# Designing a helical minibinder against a bacterial nucleotidyltransferase domain

The site on this bacterial polymerase beta nucleotidyltransferase domain-containing protein mixes exposed hydrophobic side chains with charged residues and open backbone. A binder has to cover the greasy patches without leaving nearby polar groups stripped of water and unpaired. Here the candidate is a 65-residue minibinder with two helices. All structures and outcomes below are computed, and none has been checked by experiment.

Target sequence: MTQRKISPKIKEITEKIVKEFQPEKIILFGSFAYGKPKPSSDIDLLIIKKSKKRKVERIKEVLMKVESDIPLGPVVYTPKEIQERLDLGDFFFQSIFKKGKLLYEK

Starting binder: SREEVDRLVVIFDRLQGRSYDARFEIAIAEQNGPEGSEEIQRLEEELERLYEARQRVYRRIRRAA

Computed backbone of the complex, before any changes:
């Protein structure tokens, strides 16, 4: 896997998210990380951010504050929630950490 | 209204989940070689419908804000 597969748009979006939310980590997953992207593909992002807000509110803030020409698929979890999912053996999160592309880490 | 946007975000998140489930099933079917071709085609059509639905919901979220 190489940086050449990450479009400049993904880098720009990552920088916007970091400025706006100061998350702990951002991981790219899905088609743009390890699949075959199509014209209808989302930029799928796992955003790890400490927060006391409900999941719906965290997603809302990203959708409202981060504009993108390519549709975003934001998944926003706290570090505690991530650890809980991994402890349960959740394949979705295991796959992201195994195959995903680290875009940002504080 | 805040309640309307919250409902739209819940719908958006649900559509994301269904899209991820379909992608996971495609990945499984691809491991099966040609035997999975019809299932993959169906799932890709579903992904396209889910993408369009998410875009409509996203635009409503943006307008309601």
């Amino acid at each position: 896997m190489t940086q050449r597969k990450i479009s400049p748009k993904i880098k720009e979006i990552t920088e916007k998210i970091v400025k706006e939310f100061q998350p702990e980590k951002i991981i790219l997953f899905g088609s743009f990380a390890y699949g075959k992207p199509k014209p209808s593909s989302d930029i799928d992002l796992l955003i790890i951010k400490k927060s006391k807000k409900r999941k719906v509110e965290r997603i809302k803030e990203v959708l409202m504050k981060v504009e993108s020409d390519i549709p975003l698929g934001p998944v926003v979890y706290t570090p505690k929630e991530i650890q809980e999912r991994l402890d349960l053996g959740d394949f979705f999160f295991q796959s992201i950490f195994k195959k995903g592309k680290l875009l940002y880490e504080k | 209204s805040r309640e309307e946007v919250d409902r739209l975000v819940v719908i958006f998140d649900r559509l994301q989940g269904r899209s991820y489930d379909a992608r996971f099933e495609i990945a499984i079917a691809e491991q099966n070689g040609p035997e999975g071709s019809e299932e993959i085609q169906r799932l890709e059509e579903e992904l396209e419908r889910l993408y369009e639905a998410r875009q409509r919901v996203y635009r409503r979220i943006r307008r309601a804000a």

Each variant is built on, and compared with, the best design so far, called the parent sequence. Replacements are always in the binder, and target residues are identified as such.

## 1. Position 12

In silico, changing phenylalanine 12 to leucine should lower affinity for the target. Phe12, on the first helix, rests against target Leu63 and Pro74, whereas leucine only grazes Leu63. Binder Gln16 also loses its hydrogen bond to the Pro74 backbone. New salt bridges form elsewhere, but apparently cannot make up for the ring's reach. The parent sequence stays.

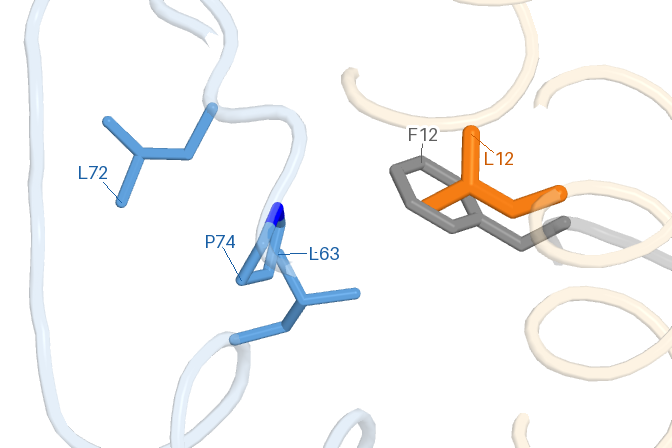
Phenylalanine 12 to leucine near target Leu63, Leu72 and Pro74, with the old side chain gray, the new one orange and target residues blue. In every panel, a dashed line is a polar contact in that particular model; the text counts only contacts that most of the models share.

## 2. Positions 12, 23, 48 and 58

With phenylalanine 12 to glutamate, arginine 23 to glutamine, glutamate 48 to serine and tyrosine 58 to serine, one would expect much weaker binding. No reliable bound arrangement emerges. In the parent, both aromatic rings cover target Leu63, Arg23 pairs with target Asp44, and Glu48 hydrogen-bonds to target Ser40. Polar replacements plausibly suit the leucine poorly, but no single change can be blamed. The variant is dropped.

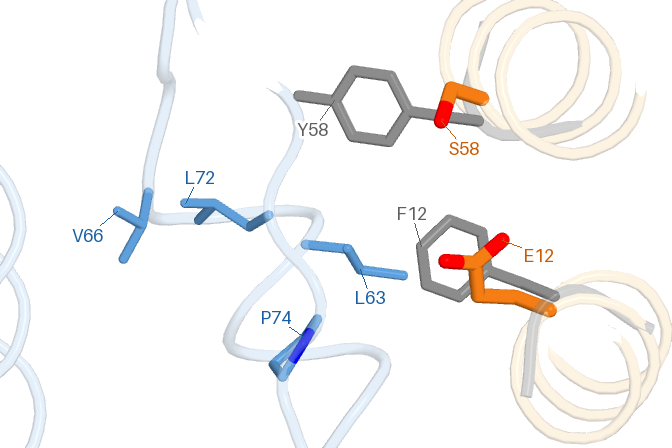
Tyrosine 58 to serine and phenylalanine 12 to glutamate, overlaid on the parent's pose near target Leu63, Leu72 and Pro74.

## 3. Position 24

Carrying phenylalanine 24 to threonine, the binder is predicted to be greatly improved in binding. Phe24, on the first helix, has no lasting target contact, while threonine packs against target Phe91. Binder Phe12 now also reaches target Ile59, and Arg54 gains a salt bridge to target Asp44. Removing a bulky, rigid ring may let the helices settle more closely. This becomes the parent sequence.

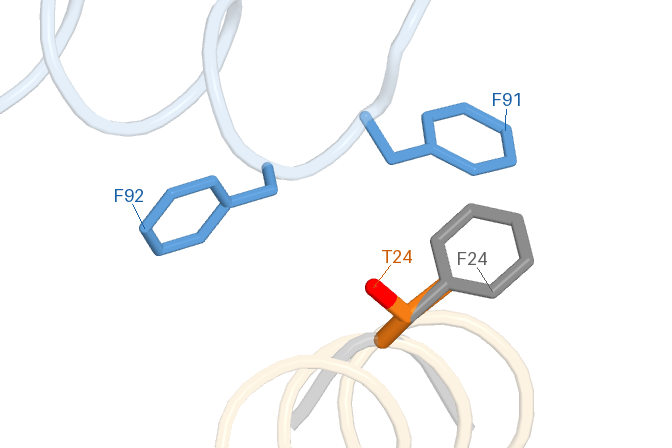
Phenylalanine 24 to threonine beside target Phe91 and Phe92, with the old binder overlaid on the new pose.

## 4. Position 62

Our model suggests that arginine 62 to leucine hinders recognition of the target. Near the end of the second helix, Arg62 hydrogen-bonds to the backbone of target Leu63 and Met64 and lies against Glu67. Leucine cannot donate those bonds and only brushes Leu63. Binder Arg54 also loses its bridge to target Asp44, and Gln55 its bond to target Ser40. Arginine is retained.

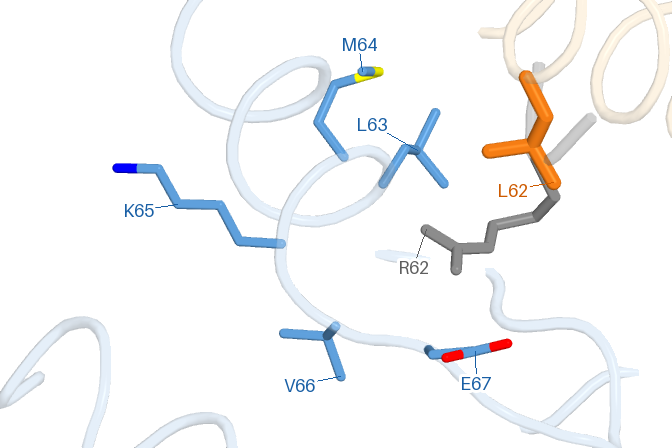
Arginine 62 to leucine beside target Leu63, Met64 and Glu67.

## 5. Position 62

After arginine 62 to threonine, the modelled interface is plausibly as stable as before. Threonine gives up the same backbone bonds as leucine, so their loss alone cannot explain the previous result. This time the polar contacts of binder Arg54 and Gln55 survive, which may account for the difference. The parent sequence is unchanged.

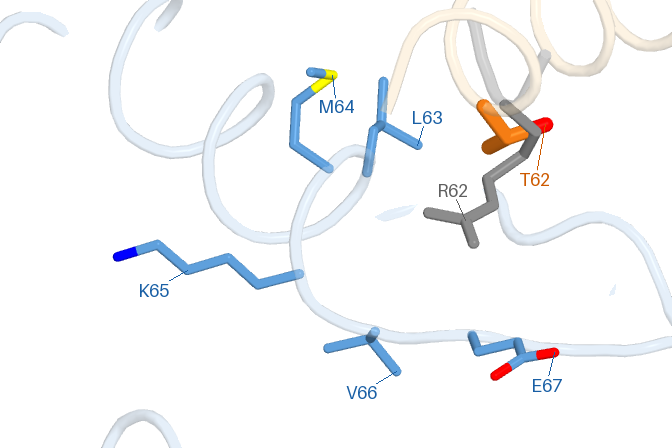
Arginine 62 to threonine beside target Leu63, Met64 and Glu67.

## 6. Positions 61 and 62

The variant with isoleucine 61 to lysine and arginine 62 to lysine is predicted to be a far weaker binder. It has no dependable pose. Ile61 normally packs against target Leu63. Since position 62 can shed its hydrogen bonds, a charge beside that leucine is the likelier problem, although neither lysine is tested alone. Both are discarded.

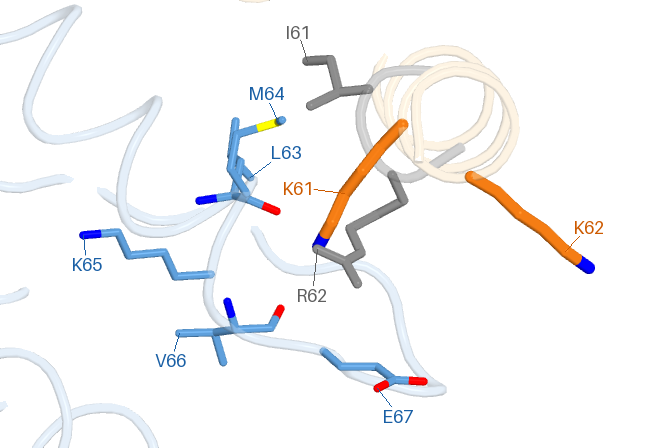
Isoleucine 61 and arginine 62, each replaced by lysine, overlaid on the parent's pose near target Leu63, Met64 and Glu67.

## 7. Positions 20 and 55

In silico, tyrosine 20 to methionine with glutamine 55 to arginine should raise affinity. Flexible Met20 keeps tyrosine's contacts with target Val75 and Phe92, and trades Phe29 for Tyr77 and Phe93. On the second helix, Arg55 preserves the bond to the target's Ser40 backbone and turns a hydrogen bond with Asp42 into a salt bridge. Either could supply the gain, and both enter the parent sequence.

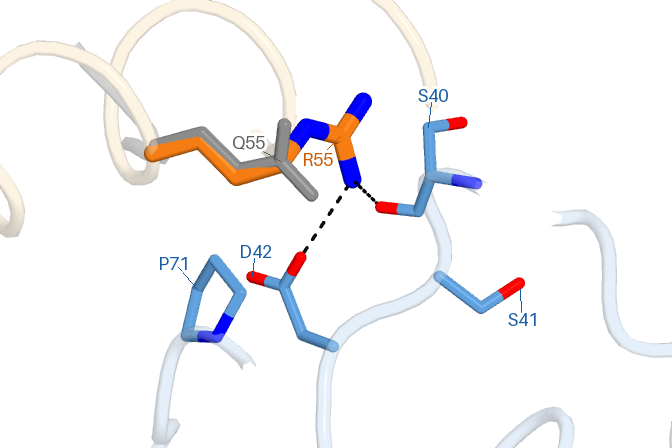
Glutamine 55 to arginine beside target Ser40, Asp42 and Pro71.

## 8. Positions 6, 12, 23 and 55

One would expect the variant with aspartate 6 to lysine, phenylalanine 12 to tryptophan, arginine 23 to phenylalanine and arginine 55 to lysine to bind much more weakly. Salt bridges to target Lys60, Asp44 and Asp42 vanish from positions 6, 23 and 55, respectively. Trp12 and Phe23 touch more of the target, but extra packing seems a poor exchange for charge pairing. None is kept.

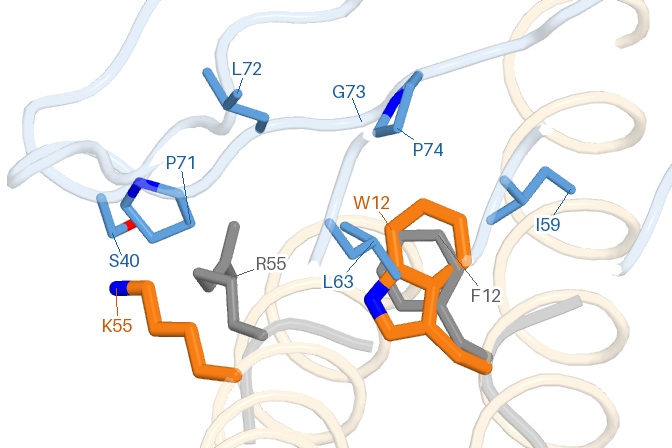
Phenylalanine 12 to tryptophan and arginine 55 to lysine near target Ser40, Ile59, Leu63, Pro71 and Pro74.

## 9. Positions 12 and 59

Carrying phenylalanine 12 to isoleucine and arginine 59 to lysine, the binder is impaired in predicted binding. Ile12 scarcely reaches target Ile59 and loses Leu63 and Pro74. Position 59 gives up only a glancing contact with target Pro71. The resemblance to variant 1 points toward the missing ring, and the parent sequence stands.

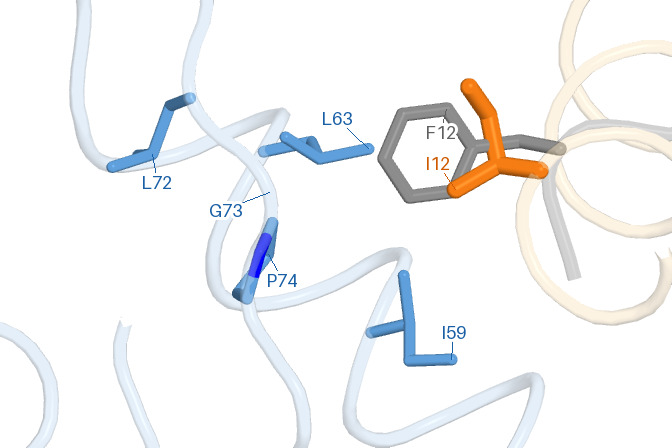
Phenylalanine 12 to isoleucine near target Ile59, Leu63 and Pro74.

## 10. Position 31

Our model suggests that glutamine 31 to histidine does not appreciably affect recognition. Both side chains lie against target Phe91 from the end of the first helix, and other contacts are undisturbed. The parent keeps glutamine.

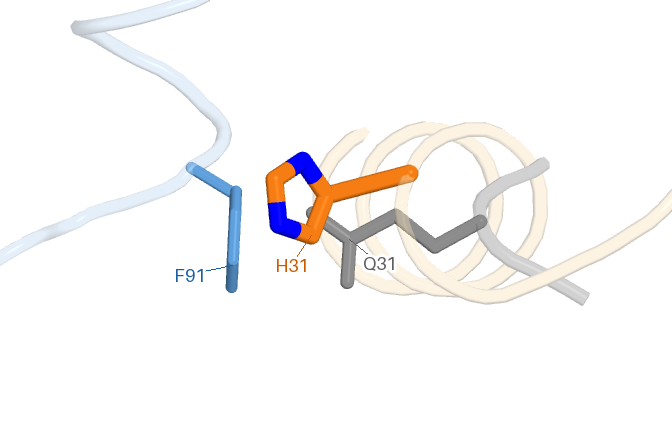
Glutamine 31 to histidine beside target Phe91.

## 11. Positions 9, 16, 23 and 58

After valine 9 to alanine, glutamine 16 to arginine, arginine 23 to proline and tyrosine 58 to glutamate, the computed interface is plausibly much less stable. No convincing pose is found. Proline can disrupt the first helix and cannot pair with target Asp44, while glutamate puts a charge where Tyr58 covers target Leu63, Pro71 and Leu72. Val9's packing on target Lys60 and Gln16's backbone bond are also at risk. The set is rejected with no cause isolated.

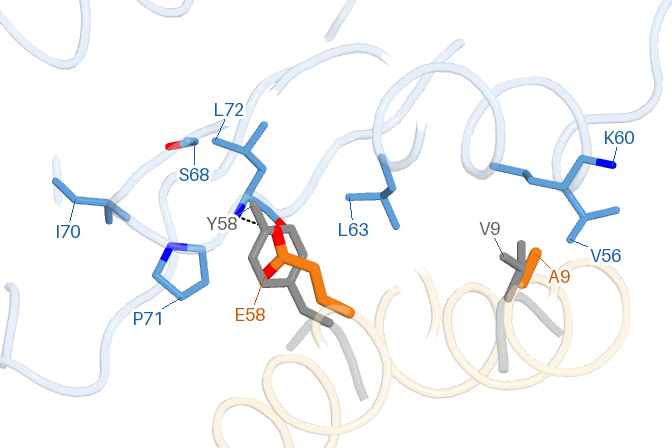
Tyrosine 58 to glutamate and valine 9 to alanine near target Lys60, Leu63, Pro71 and Leu72.

## 12. Positions 6, 10, 31 and 59

Combining aspartate 6 to glutamate, valine 10 to glutamine, glutamine 31 to histidine and arginine 59 to glutamate gives a binder predicted to be about equally effective. Glu6 preserves the salt bridge to target Lys60, though it sits near the like charge of target Glu57. Position 31 still meets target Phe91, and positions 10 and 59 remain peripheral. Nothing is carried forward.

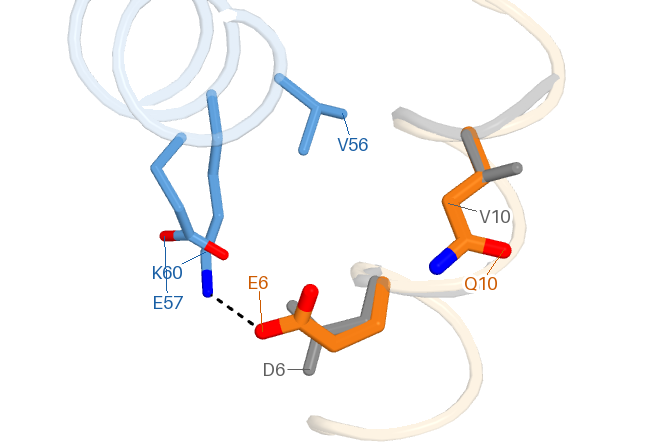
Aspartate 6 to glutamate and valine 10 to glutamine near target Val56, Glu57 and Lys60.

## 13. Position 9

In silico, valine 9 to isoleucine should leave affinity essentially unaltered. The longer side chain adds target Leu63 to its contact with Lys60, while binder Asp13 slips off target Ile59, perhaps offsetting the gain. Valine stays.

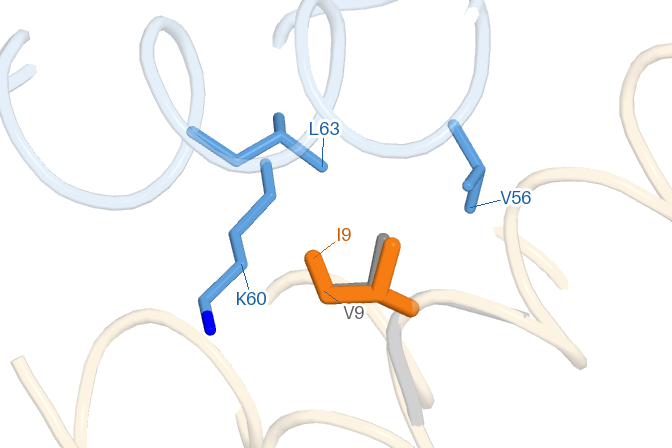
Valine 9 to isoleucine near target Val56, Lys60 and Leu63.

## 14. Position 5

One would expect the valine 5 to isoleucine variant to bind about as tightly as its parent. Either residue packs against target Met64 from the start of the first helix, and the extra carbon finds no new partner. It is not adopted.

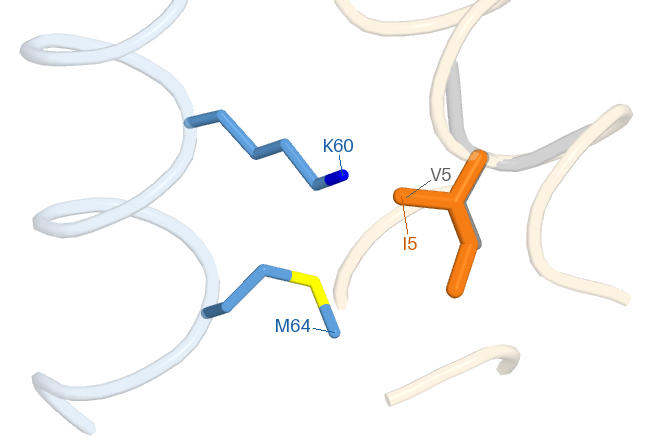
Valine 5 to isoleucine near target Lys60 and Met64.

## 15. Positions 24 and 54

With threonine 24 to isoleucine and arginine 54 to phenylalanine, the binder is severely impaired in predicted binding. Ile24 adds target Phe92 to its Phe91 contact. Phe54 packs against target Asp42, Leu72 and Gly73, but forfeits arginine's salt bridges to Asp42 and Asp44. Covering a carboxylate with an uncharged ring is the more probable cause. The parent sequence stays.

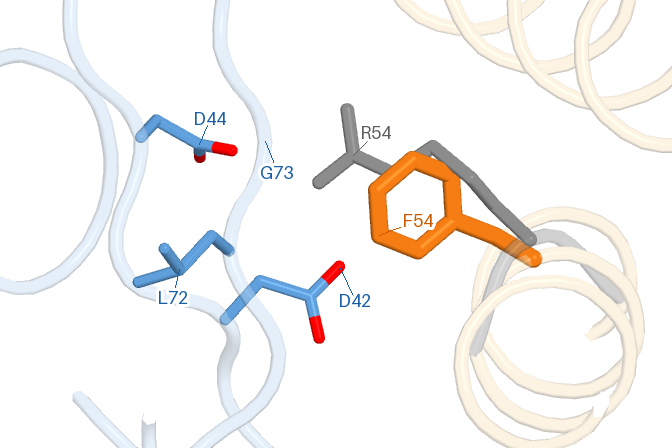
Arginine 54 to phenylalanine near target Asp42, Asp44, Leu72 and Gly73.

## 16. Positions 10, 24, 31 and 51

Our model suggests that valine 10 to alanine, threonine 24 to arginine, glutamine 31 to histidine and tyrosine 51 to leucine together enhance recognition. Arg24 leaves target Phe91, lies along Phe92 and forms a salt bridge with Asp90. His31, neutral when tried alone, stays on Phe91. Ala10 loses a marginal touch on target Val56, and Leu51 gives up a hydrogen bond to target Asp44. The new charge pair is an attractive but unproven explanation. All four join the parent sequence.

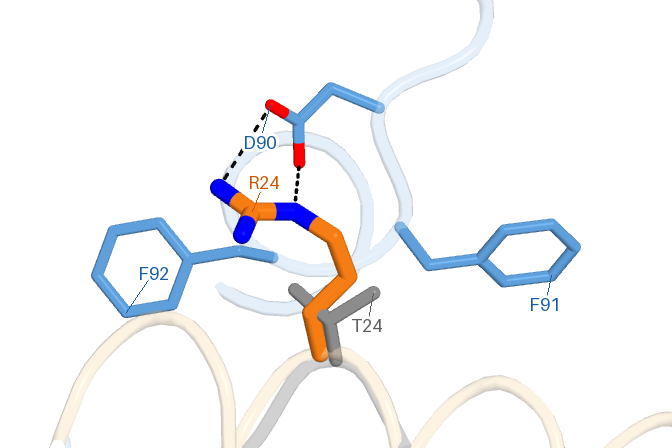
Threonine 24 to arginine beside target Asp90, Phe91 and Phe92.

## 17. Positions 16, 20, 59 and 61

After glutamine 16 to glutamate, methionine 20 to isoleucine, arginine 59 to lysine and isoleucine 61 to methionine, the modelled interface is plausibly about as stable. Glu16 loses the bond to the target's Pro74 backbone, and Ile20 keeps target Val75 and Phe92 but loses Tyr77 and Phe93. Met61 adds target Met64 to Leu63, while Lys59 remains marginal. The contacts do not clearly explain why the losses cost so little. The parent is retained.

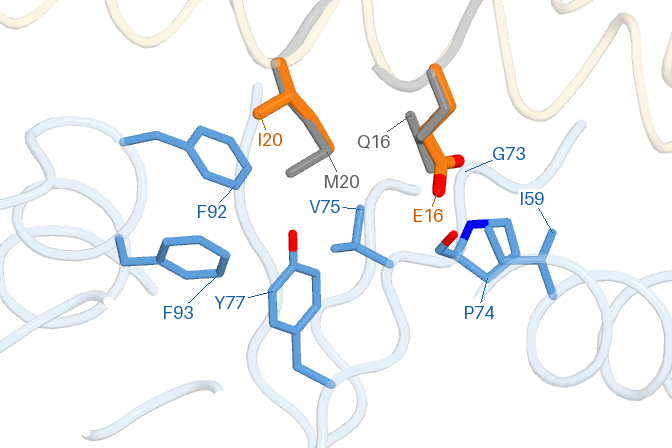
Methionine 20 to isoleucine and glutamine 16 to glutamate near target Pro74, Val75, Tyr77, Phe92 and Phe93.

## What the target asks of a binder

The best design is variant 16, with a confidently modelled interface and much better predicted binding than the start. It carries Ala10, Met20, Arg24, His31, Leu51 and Arg55.

Final binder: SREEVDRLVAIFDRLQGRSMDARREIAIAEHNGPEGSEEIQRLEEELERLLEARRRVYRRIRRAA

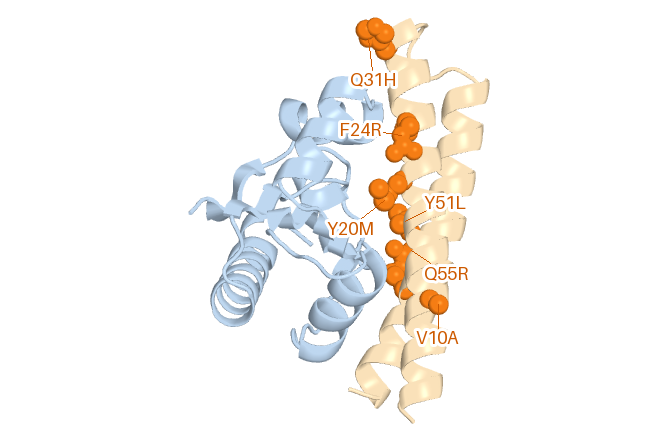
The final complex, with the target pale blue, the binder pale orange and side chains that differ from the start as orange spheres.

The predictions favor hydrophobic cover around target Leu63, supplied by phenylalanine at binder position 12, tyrosine at 58 and a nonpolar residue at 61. A nonpolar side chain at 20 suits target Val75 and Phe92. They also favor arginines at 23, 54 and 55 facing target Asp42 and Asp44, and an acid at 6 facing target Lys60, although this evidence comes from combined replacements. At 24, threonine is much preferred to phenylalanine, and the best design uses arginine to reach target Asp90.

Binder positions 5, 9 and 31 tolerate modest changes, 10 and 59 appear permissive, and 62 accepts threonine but fares worse with leucine. The predictions argue against smaller aliphatic residues at 12, charges against the Leu63 patch, proline within the first helix, and trading salt bridges at the target's aspartates for aromatic packing.